Side-chain replacements in a minibinder for FliS

The target is the flagellar secretion chaperone FliS from Alphaproteobacteria: MSNGEKLDSLFLVDNKEATVGAINNIKKIIKLTLDQIEQLKSEKVHNSKSIELCQNTIKNLYMLINTIDKERNTTISKDLDYLYKHCLFAVVRVRDHKDFDFLDGCIQILSDITEGWDRVGSAVKKAPAFG

The starting design is a 92-residue helical minibinder: MKKEKFDKEEIIKEGEAIIEIYSKYLSEKKQEEWKEYLKELVKKLKELGFSSEETKEHVGGVLAIVLKAIKAMKEFHEKHPEKKKEFEEFLK

Co-folded model of the target and the binder:
């Protein structure tokens, strides 16, 4: 692994512009996911429309899980994967079990992750160009 | 060689203090892994030319992404212990 970067490339990729782009894309997916989960929480119904909303939300959560670089530091990658999977579980509980109790936890998790991405993105934007 | 205001050891110590604040939510193994990652991250950001302020901001964001969100999740599980068990079954 002498030539490879050992750091979790989730937070830093090839160059500054690519890093900013990846972060912005992740933030957009999280924002959409949060909007969907807020809608599920506020409507608190179980019908064909809410099931379709769950399916779309699950798709977005899988997109977020797929942003995790598997060649990174395993503890950080595992932790972020674990957090997204908790949110996935919360939405599956709504779809399959009419259980809305996990949604508040999911909202807090995604909000904290968004705040973190905002800070990482801000730091990268201010830094000198790299790559 | 002129010394810049970038103090790698200071930034690492600040990050380690944050990790210790969240230690209640982390195993000792996880705490050590985070400390090692922190050191490598600070070294890499300095090599890329990040200022001390930019490095602190980046590190803070990484910690917020994981440690703050882990705290939120674990506090939810403390309020709903049966739900924690259900989630662990889901992960299987």
């Amino acid at each position: 692994m002498s030539n490879g970067e050992k750091l979790d490339s989730l937070f830093l990729v090839d160059n500054k512009e690519a890093t900013v782009g990846a972060i912005n894309n992740i933030k957009k997916i999280i924002k959409l996911t949060l909007d969907q989960i807020e809608q599920l929480k506020s409507e608190k119904v179980h019908n064909s429309k809410s099931i379709e909303l769950c399916q779309n939300t699950i798709k977005n959560l899988y997109m977020l899980i797929n942003t995790i670089d598997k060649e990174r530091n395993t503890t950080i990658s595992k932790d972020l994967d674990y957090l997204y999977k908790h949110c996935l579980f919360a939405v599956v509980r709504v779809r399959d079990h009419k259980d809305f109790d996990f949604l508040d936890g999911c909202i807090q998790i995604l909000s904290d992750i968004t705040e973190g991405w905002d800070r990482v993105g801000s730091a990268v934007k201010k830094a000198p160009a790299f790559g | 060689m002129k010394k810049e205001k970038f103090d790698k050891e200071e930034i690492i110590k600040e990050g380690e203090a944050i990790i210790e604040i969240y230690s209640k939510y982390l195993s000792e193994k996880k705490q050590e892994e985070w400390k090692e990652y922190l050191k490598e991250l600070v070294k890499k950001l300095k090599e890329l030319g990040f200022s001390s302020e930019e490095t602190k901001e980046h590190v803070g964001g990484v910690l917020a992404i994981v440690l703050k969100a882990i705290k939120a999740m674990k506090e939810f599980h403390e309020k709903h212990p049966e739900k924690k068990k259900e989630f662990e079954e889901f992960l299987k």

The site on FliS spans helical surfaces from Thr75 to Arg93 and Phe102 to Lys126, plus loops around Phe11 and Phe130. The binder meets it with its second, third and fourth helices. All structures and binding effects here are computed predictions, not measurements. Each trial alters the working design, the best binder so far.

The first trial pairs E33Y with K68N. Binder Glu33 hydrogen-bonds to target Thr75, and binder Lys68 forms a salt bridge with target Glu115. The variant is predicted to bind more weakly. The tyrosine rests against target Thr75 and Ile76, but both polar links disappear, which may explain the cost.

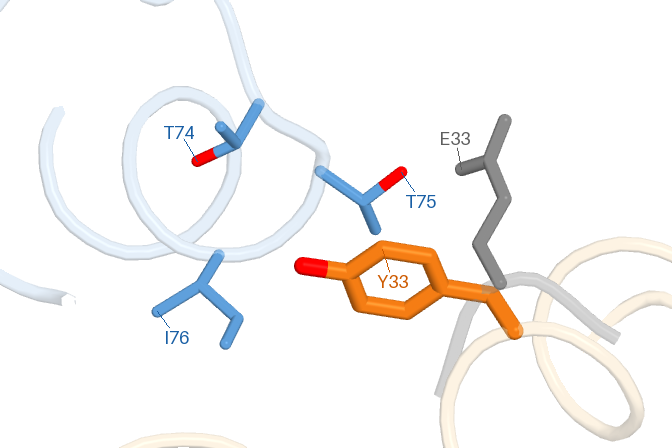
E33Y, with the old side chain gray, the new one orange, and target Thr74, Thr75 and Ile76 blue. The close-ups each come from a single predicted structure, whose polar contacts are dashed; the discussion ignores those that don't recur across predictions.

L48F changes a second-helix leucine lying against target Leu12 and Phe130. It scores far below the working design. The phenylalanine touches target Val13 instead, and hydrogen bonds to target Thr75 and Arg119 vanish elsewhere, suggesting that the ring disturbs the wider fit.

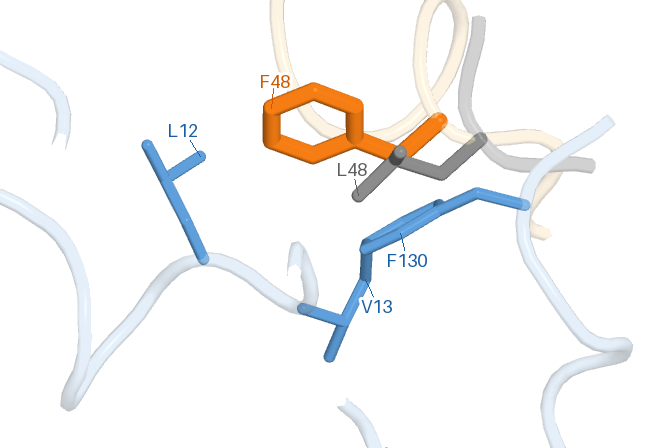
L48F beside target Leu12, Val13 and Phe130.

K83E and F87H alter the fourth helix. The lysine pairs with target Asp99 and Asp101, while the phenylalanine nestles among target Tyr82, Lys85, His86 and Phe89. Together the replacements are expected to hurt badly. No reliable bound arrangement emerges, so charge repulsion and lost hydrophobic packing are only possible causes.

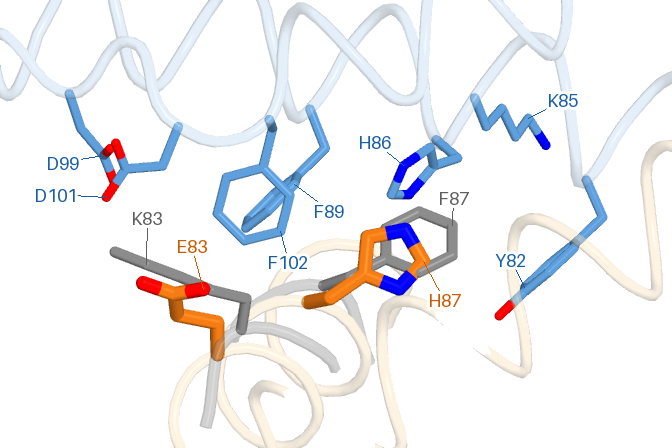
K83E and F87H with target Tyr82, His86, Phe89, Asp99 and Asp101.

Next come Y37V and F87M. Binder Tyr37 reaches target Leu7, Asp8, Phe11, Asn73 and Ile76, and binder Phe87 occupies its largely aromatic patch. Predicted binding is much weaker. Valine keeps only target Ile76, and methionine loses target Lys85. Either missing ring could be responsible.

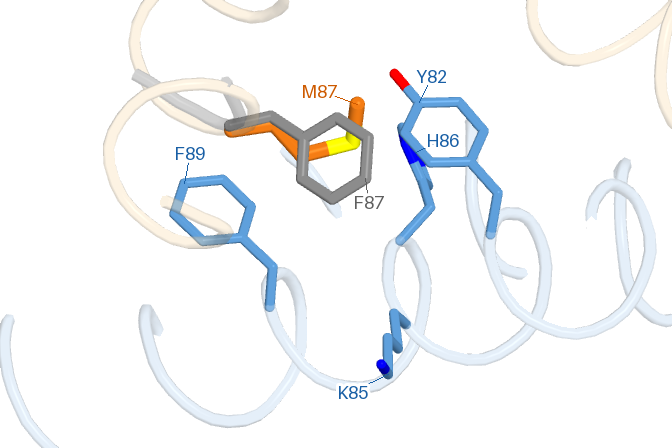
F87M among target Tyr82, Lys85, His86 and Phe89.

G60Y and G61M add side chains to the third helix, where the Gly60 backbone hydrogen-bonds to target Arg119 and binder Gly61 grazes target Gly116, Arg119 and Val120. This variant scores below the working design. Methionine meets Val120, tyrosine finds no lasting partner, and the binder shifts, perhaps because the helices lie too close for added bulk.

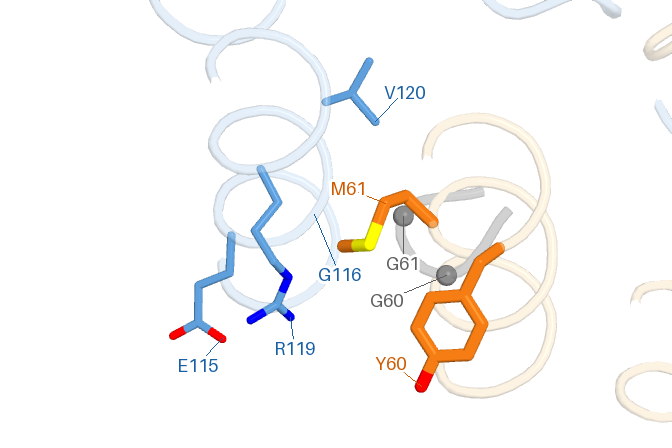
G60Y and G61M opposite target Glu115, Gly116, Arg119 and Val120.

K83Y comes with F90W. The lysine touches target Phe102 as well as the aspartates, and binder Phe90 lies on target Leu88, Phe89 and Val92. The variant is predicted to bind more tightly, and both replacements enter the working design. Binder Tyr83 gives up the salt bridges, hydrogen-bonds to the backbone of target His86 and Ala90, and packs against those residues, Phe89, Arg93 and Phe102. The tryptophan keeps target Leu88 and Phe89. A ring tipped with a hydroxyl seems well suited to a pocket offering both packing and backbone partners, though this trial cannot divide the credit.

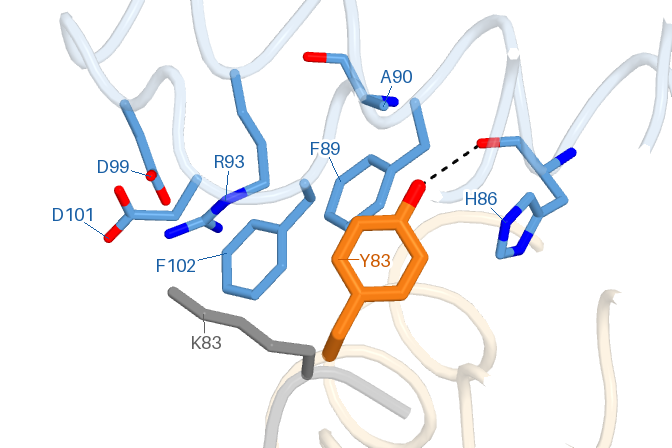
K83Y with target His86, Phe89, Ala90, Arg93, Asp99, Asp101 and Phe102.

L41I and F87G change a second-helix leucine touching target Leu10 and the ring beside target Tyr82 and Phe89. The variant scores far below the working design, with no dependable placement on FliS. Glycine removes the side chain and tends to loosen helices, making it a likely cause, but the isoleucine may contribute.

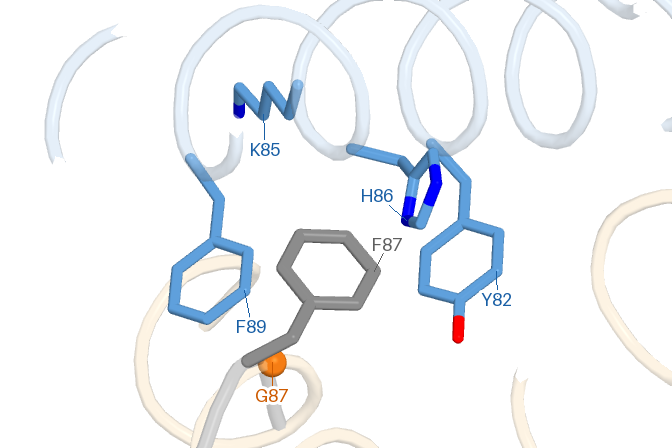
F87G with target Tyr82, Lys85, His86 and Phe89.

L48K replaces a leucine that now only brushes target Ala129 and Phe130. Predicted binding is about unchanged, so leucine stays. The lysine lies against target Leu12 and forms a salt bridge with Asp14, a gain possibly offset by the cost of drawing charges out of water.

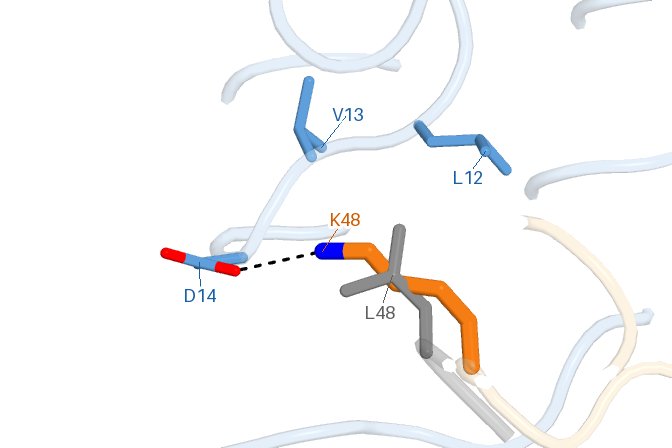
L48K near target Leu12, Val13 and Asp14.

E86D shortens a fourth-helix glutamate that touches target Phe89 and pairs with Arg93. It scores about level with the working design and is not kept. Aspartate retains the Phe89 contact without the salt bridge, suggesting that the bridge adds little.

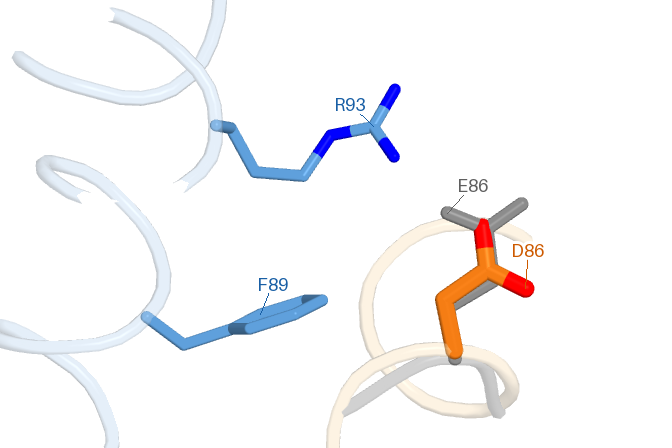
E86D beside target Phe89 and Arg93.

E40H and G61Y replace a second-helix glutamate touching target Leu10 and the glycine facing target Gly116, Arg119 and Val120. The combination is expected to hurt. Histidine makes no stable contact, tyrosine leans on Arg119, and binder Glu57 loses its salt bridge to target Lys126. As with methionine, crowding at position 61 is plausible, though neither replacement is tested alone.

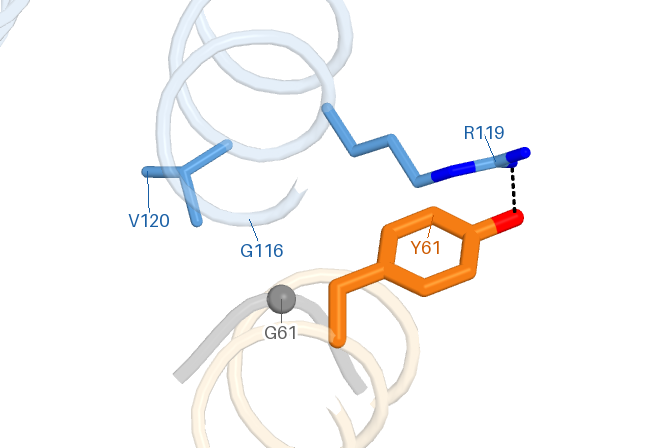
G61Y opposite target Gly116, Arg119 and Val120.

L91V trims a leucine near the binder's end that rests on target Tyr82 and Lys85. The prediction hardly moves, and leucine remains. Valine reaches only Lys85, and binder Glu88 loses its hydrogen bond to target Tyr82, so these two links to Tyr82 appear dispensable.

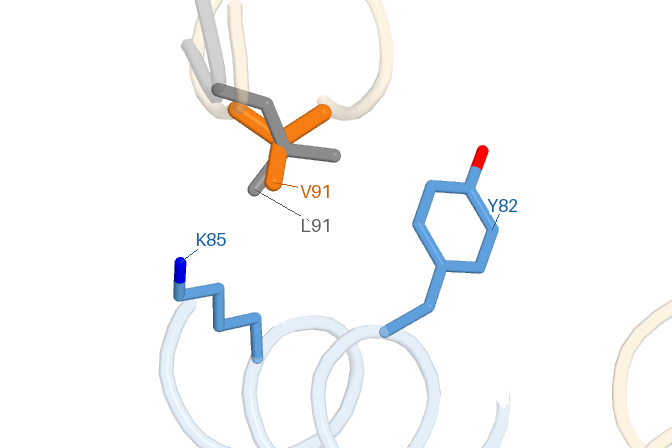
L91V beside target Tyr82 and Lys85.

L48V puts a shorter side chain in place of the leucine skimming target Ala129 and Phe130. It is expected neither to help nor to hurt much, and the working design is left as it is. Valine settles against target Val13 and Phe130. With leucine, lysine and valine faring alike, this position seems to accept varied chemistry. The trouble with phenylalanine may have been its broad, rigid ring, although that trial used the starting design.

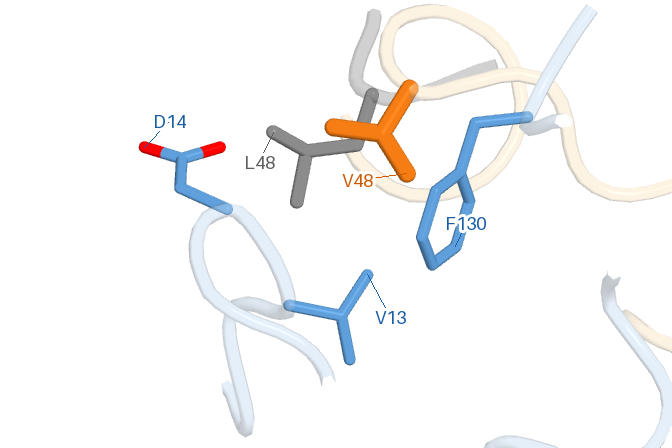
L48V near target Val13, Asp14 and Phe130.

K44E reverses a charge on the second helix, and G60A adds a methyl group to the third. Binder Lys44 has no consistent target partner at this stage, while binder Gly60 lightly meets target Arg119. The variant is predicted to bind more weakly. The glutamate gains a contact with target Leu12 and a salt bridge to target Arg72, and the alanine still only grazes Arg119. Elsewhere, binder Phe50 and Glu54 leave target Ala127, and binder Glu57 loses its pairing with target Lys126. Those losses may outweigh the new salt bridge, but either replacement could be behind them.

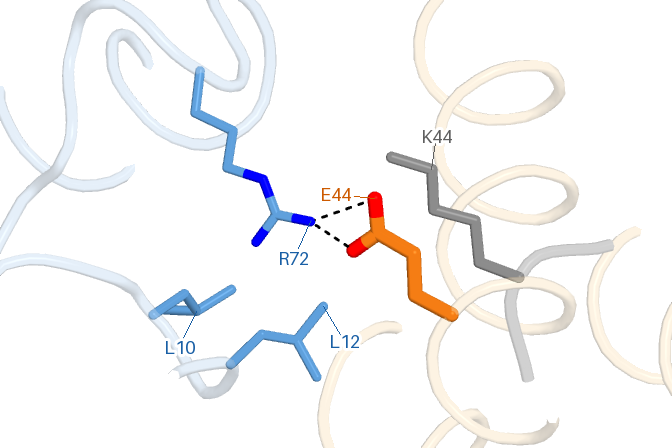
K44E with target Leu10, Leu12 and Arg72.

W34Y exchanges one aromatic residue for another on the second helix. The tryptophan lies against target Thr75 and Ile76 and hydrogen-bonds to target Asp79. The variant scores above the working design and takes its place. Tyrosine keeps the same three partners, while binder Val66 loses contact with target Asp79 and Leu80. The contacts do not explain the gain, though a smaller ring with a hydroxyl might meet the aspartate at a more comfortable angle.

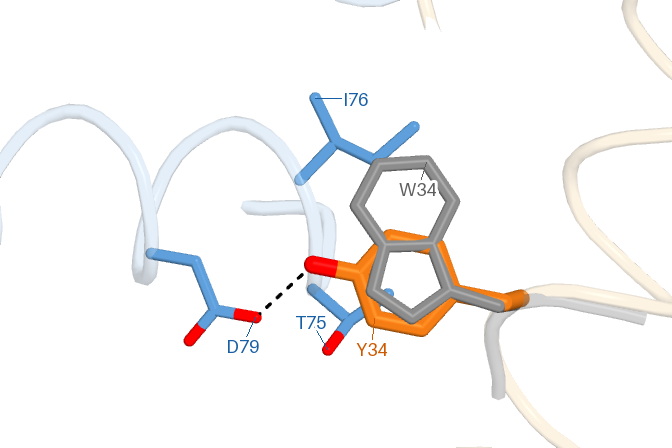
W34Y beside target Thr75, Ile76 and Asp79.

V62A is combined with a repeat of E86D. Binder Val62, on the third helix, touches target Phe11, and binder Glu86 still pairs with target Arg93. Predicted binding stays much the same, and neither replacement is kept. Alanine gives up Phe11 and just reaches target Val120, while aspartate again holds target Phe89 without the salt bridge. Neither lost contact seems essential.

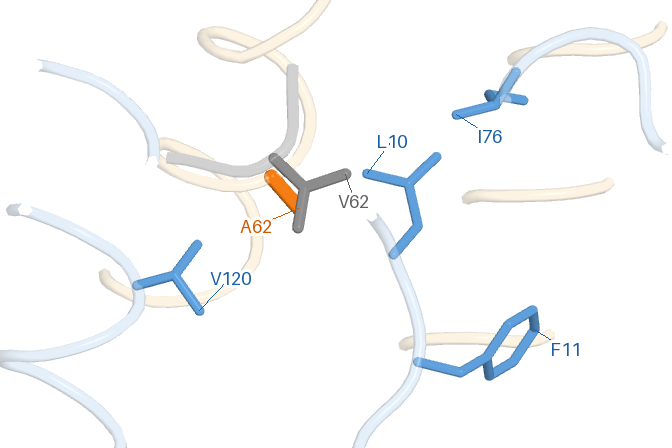
V62A among target Leu10, Phe11, Ile76 and Val120.

L41F enlarges the second-helix leucine that rests on target Leu10. This variant is predicted to bind far more weakly. The phenylalanine meets target Leu12 instead. Binder Tyr37 loses its hydrogen bond to the backbone of target Ser9, and binder Leu48 and Phe50 trade target Phe130 and Ala127 for Asn15 and Lys16. The ring probably rearranges the target's N-terminal loop, with effects reaching well beyond its own position.

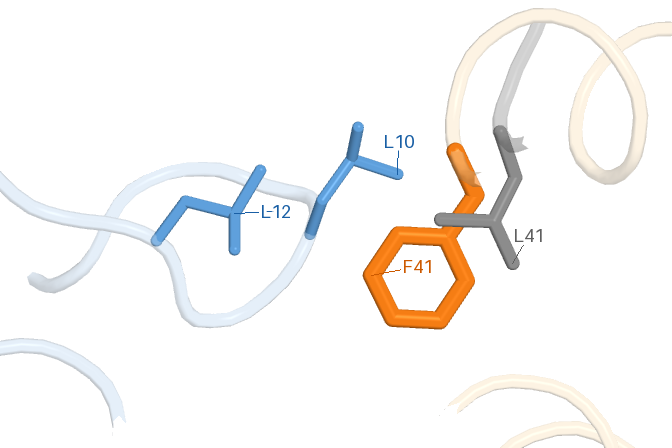
L41F beside target Leu10 and Leu12.

The best design overall carries W34Y, K83Y and F90W. It scores far above the starting design, and its interface is predicted with confidence.

Its sequence is: MKKEKFDKEEIIKEGEAIIEIYSKYLSEKKQEEYKEYLKELVKKLKELGFSSEETKEHVGGVLAIVLKAIKAMKEFHEKHPEYKKEFEEWLK

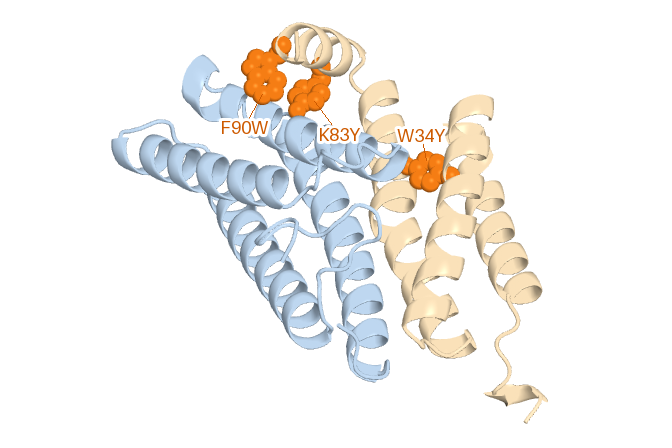
The final complex, with FliS pale blue, the binder pale orange, and the side chains from W34Y, K83Y and F90W as orange spheres.

The predictions favor a binder that brings aromatic side chains to the target surface from Tyr82 to Phe102. Binder Tyr83 offers packing and backbone hydrogen bonds, and together with binder Trp90 it is expected to help. Phenylalanine is the safe choice at binder position 87: every variant that replaces it scores far lower, though each also carries a second replacement.

On the binder's second helix, the predictions favor tyrosine at 34, facing target Asp79, and leucine at 41, against target Leu10. Binder Tyr37 also looks worth keeping, as it spans the target's N-terminal loop and Ile76. On the third helix, binder Ile65, Ala69, Ile70 and Met73 supply hydrophobic packing in the model, although no trial tests them. Around them, binder Glu33, Glu57 and Lys68 make polar links to target Thr75, Lys126 and Glu115, respectively, and variants that lose these links score lower.

The predictions argue against phenylalanine at binder positions 41 and 48 and, on the evidence of paired replacements, against adding side chains at binder Gly60 and Gly61. They leave room for lysine or valine at 48 and for shorter residues at 62, 86 and 91. An extra salt bridge is no guarantee of tighter predicted binding, so a new contact is best judged along with whatever it displaces across the rest of the interface.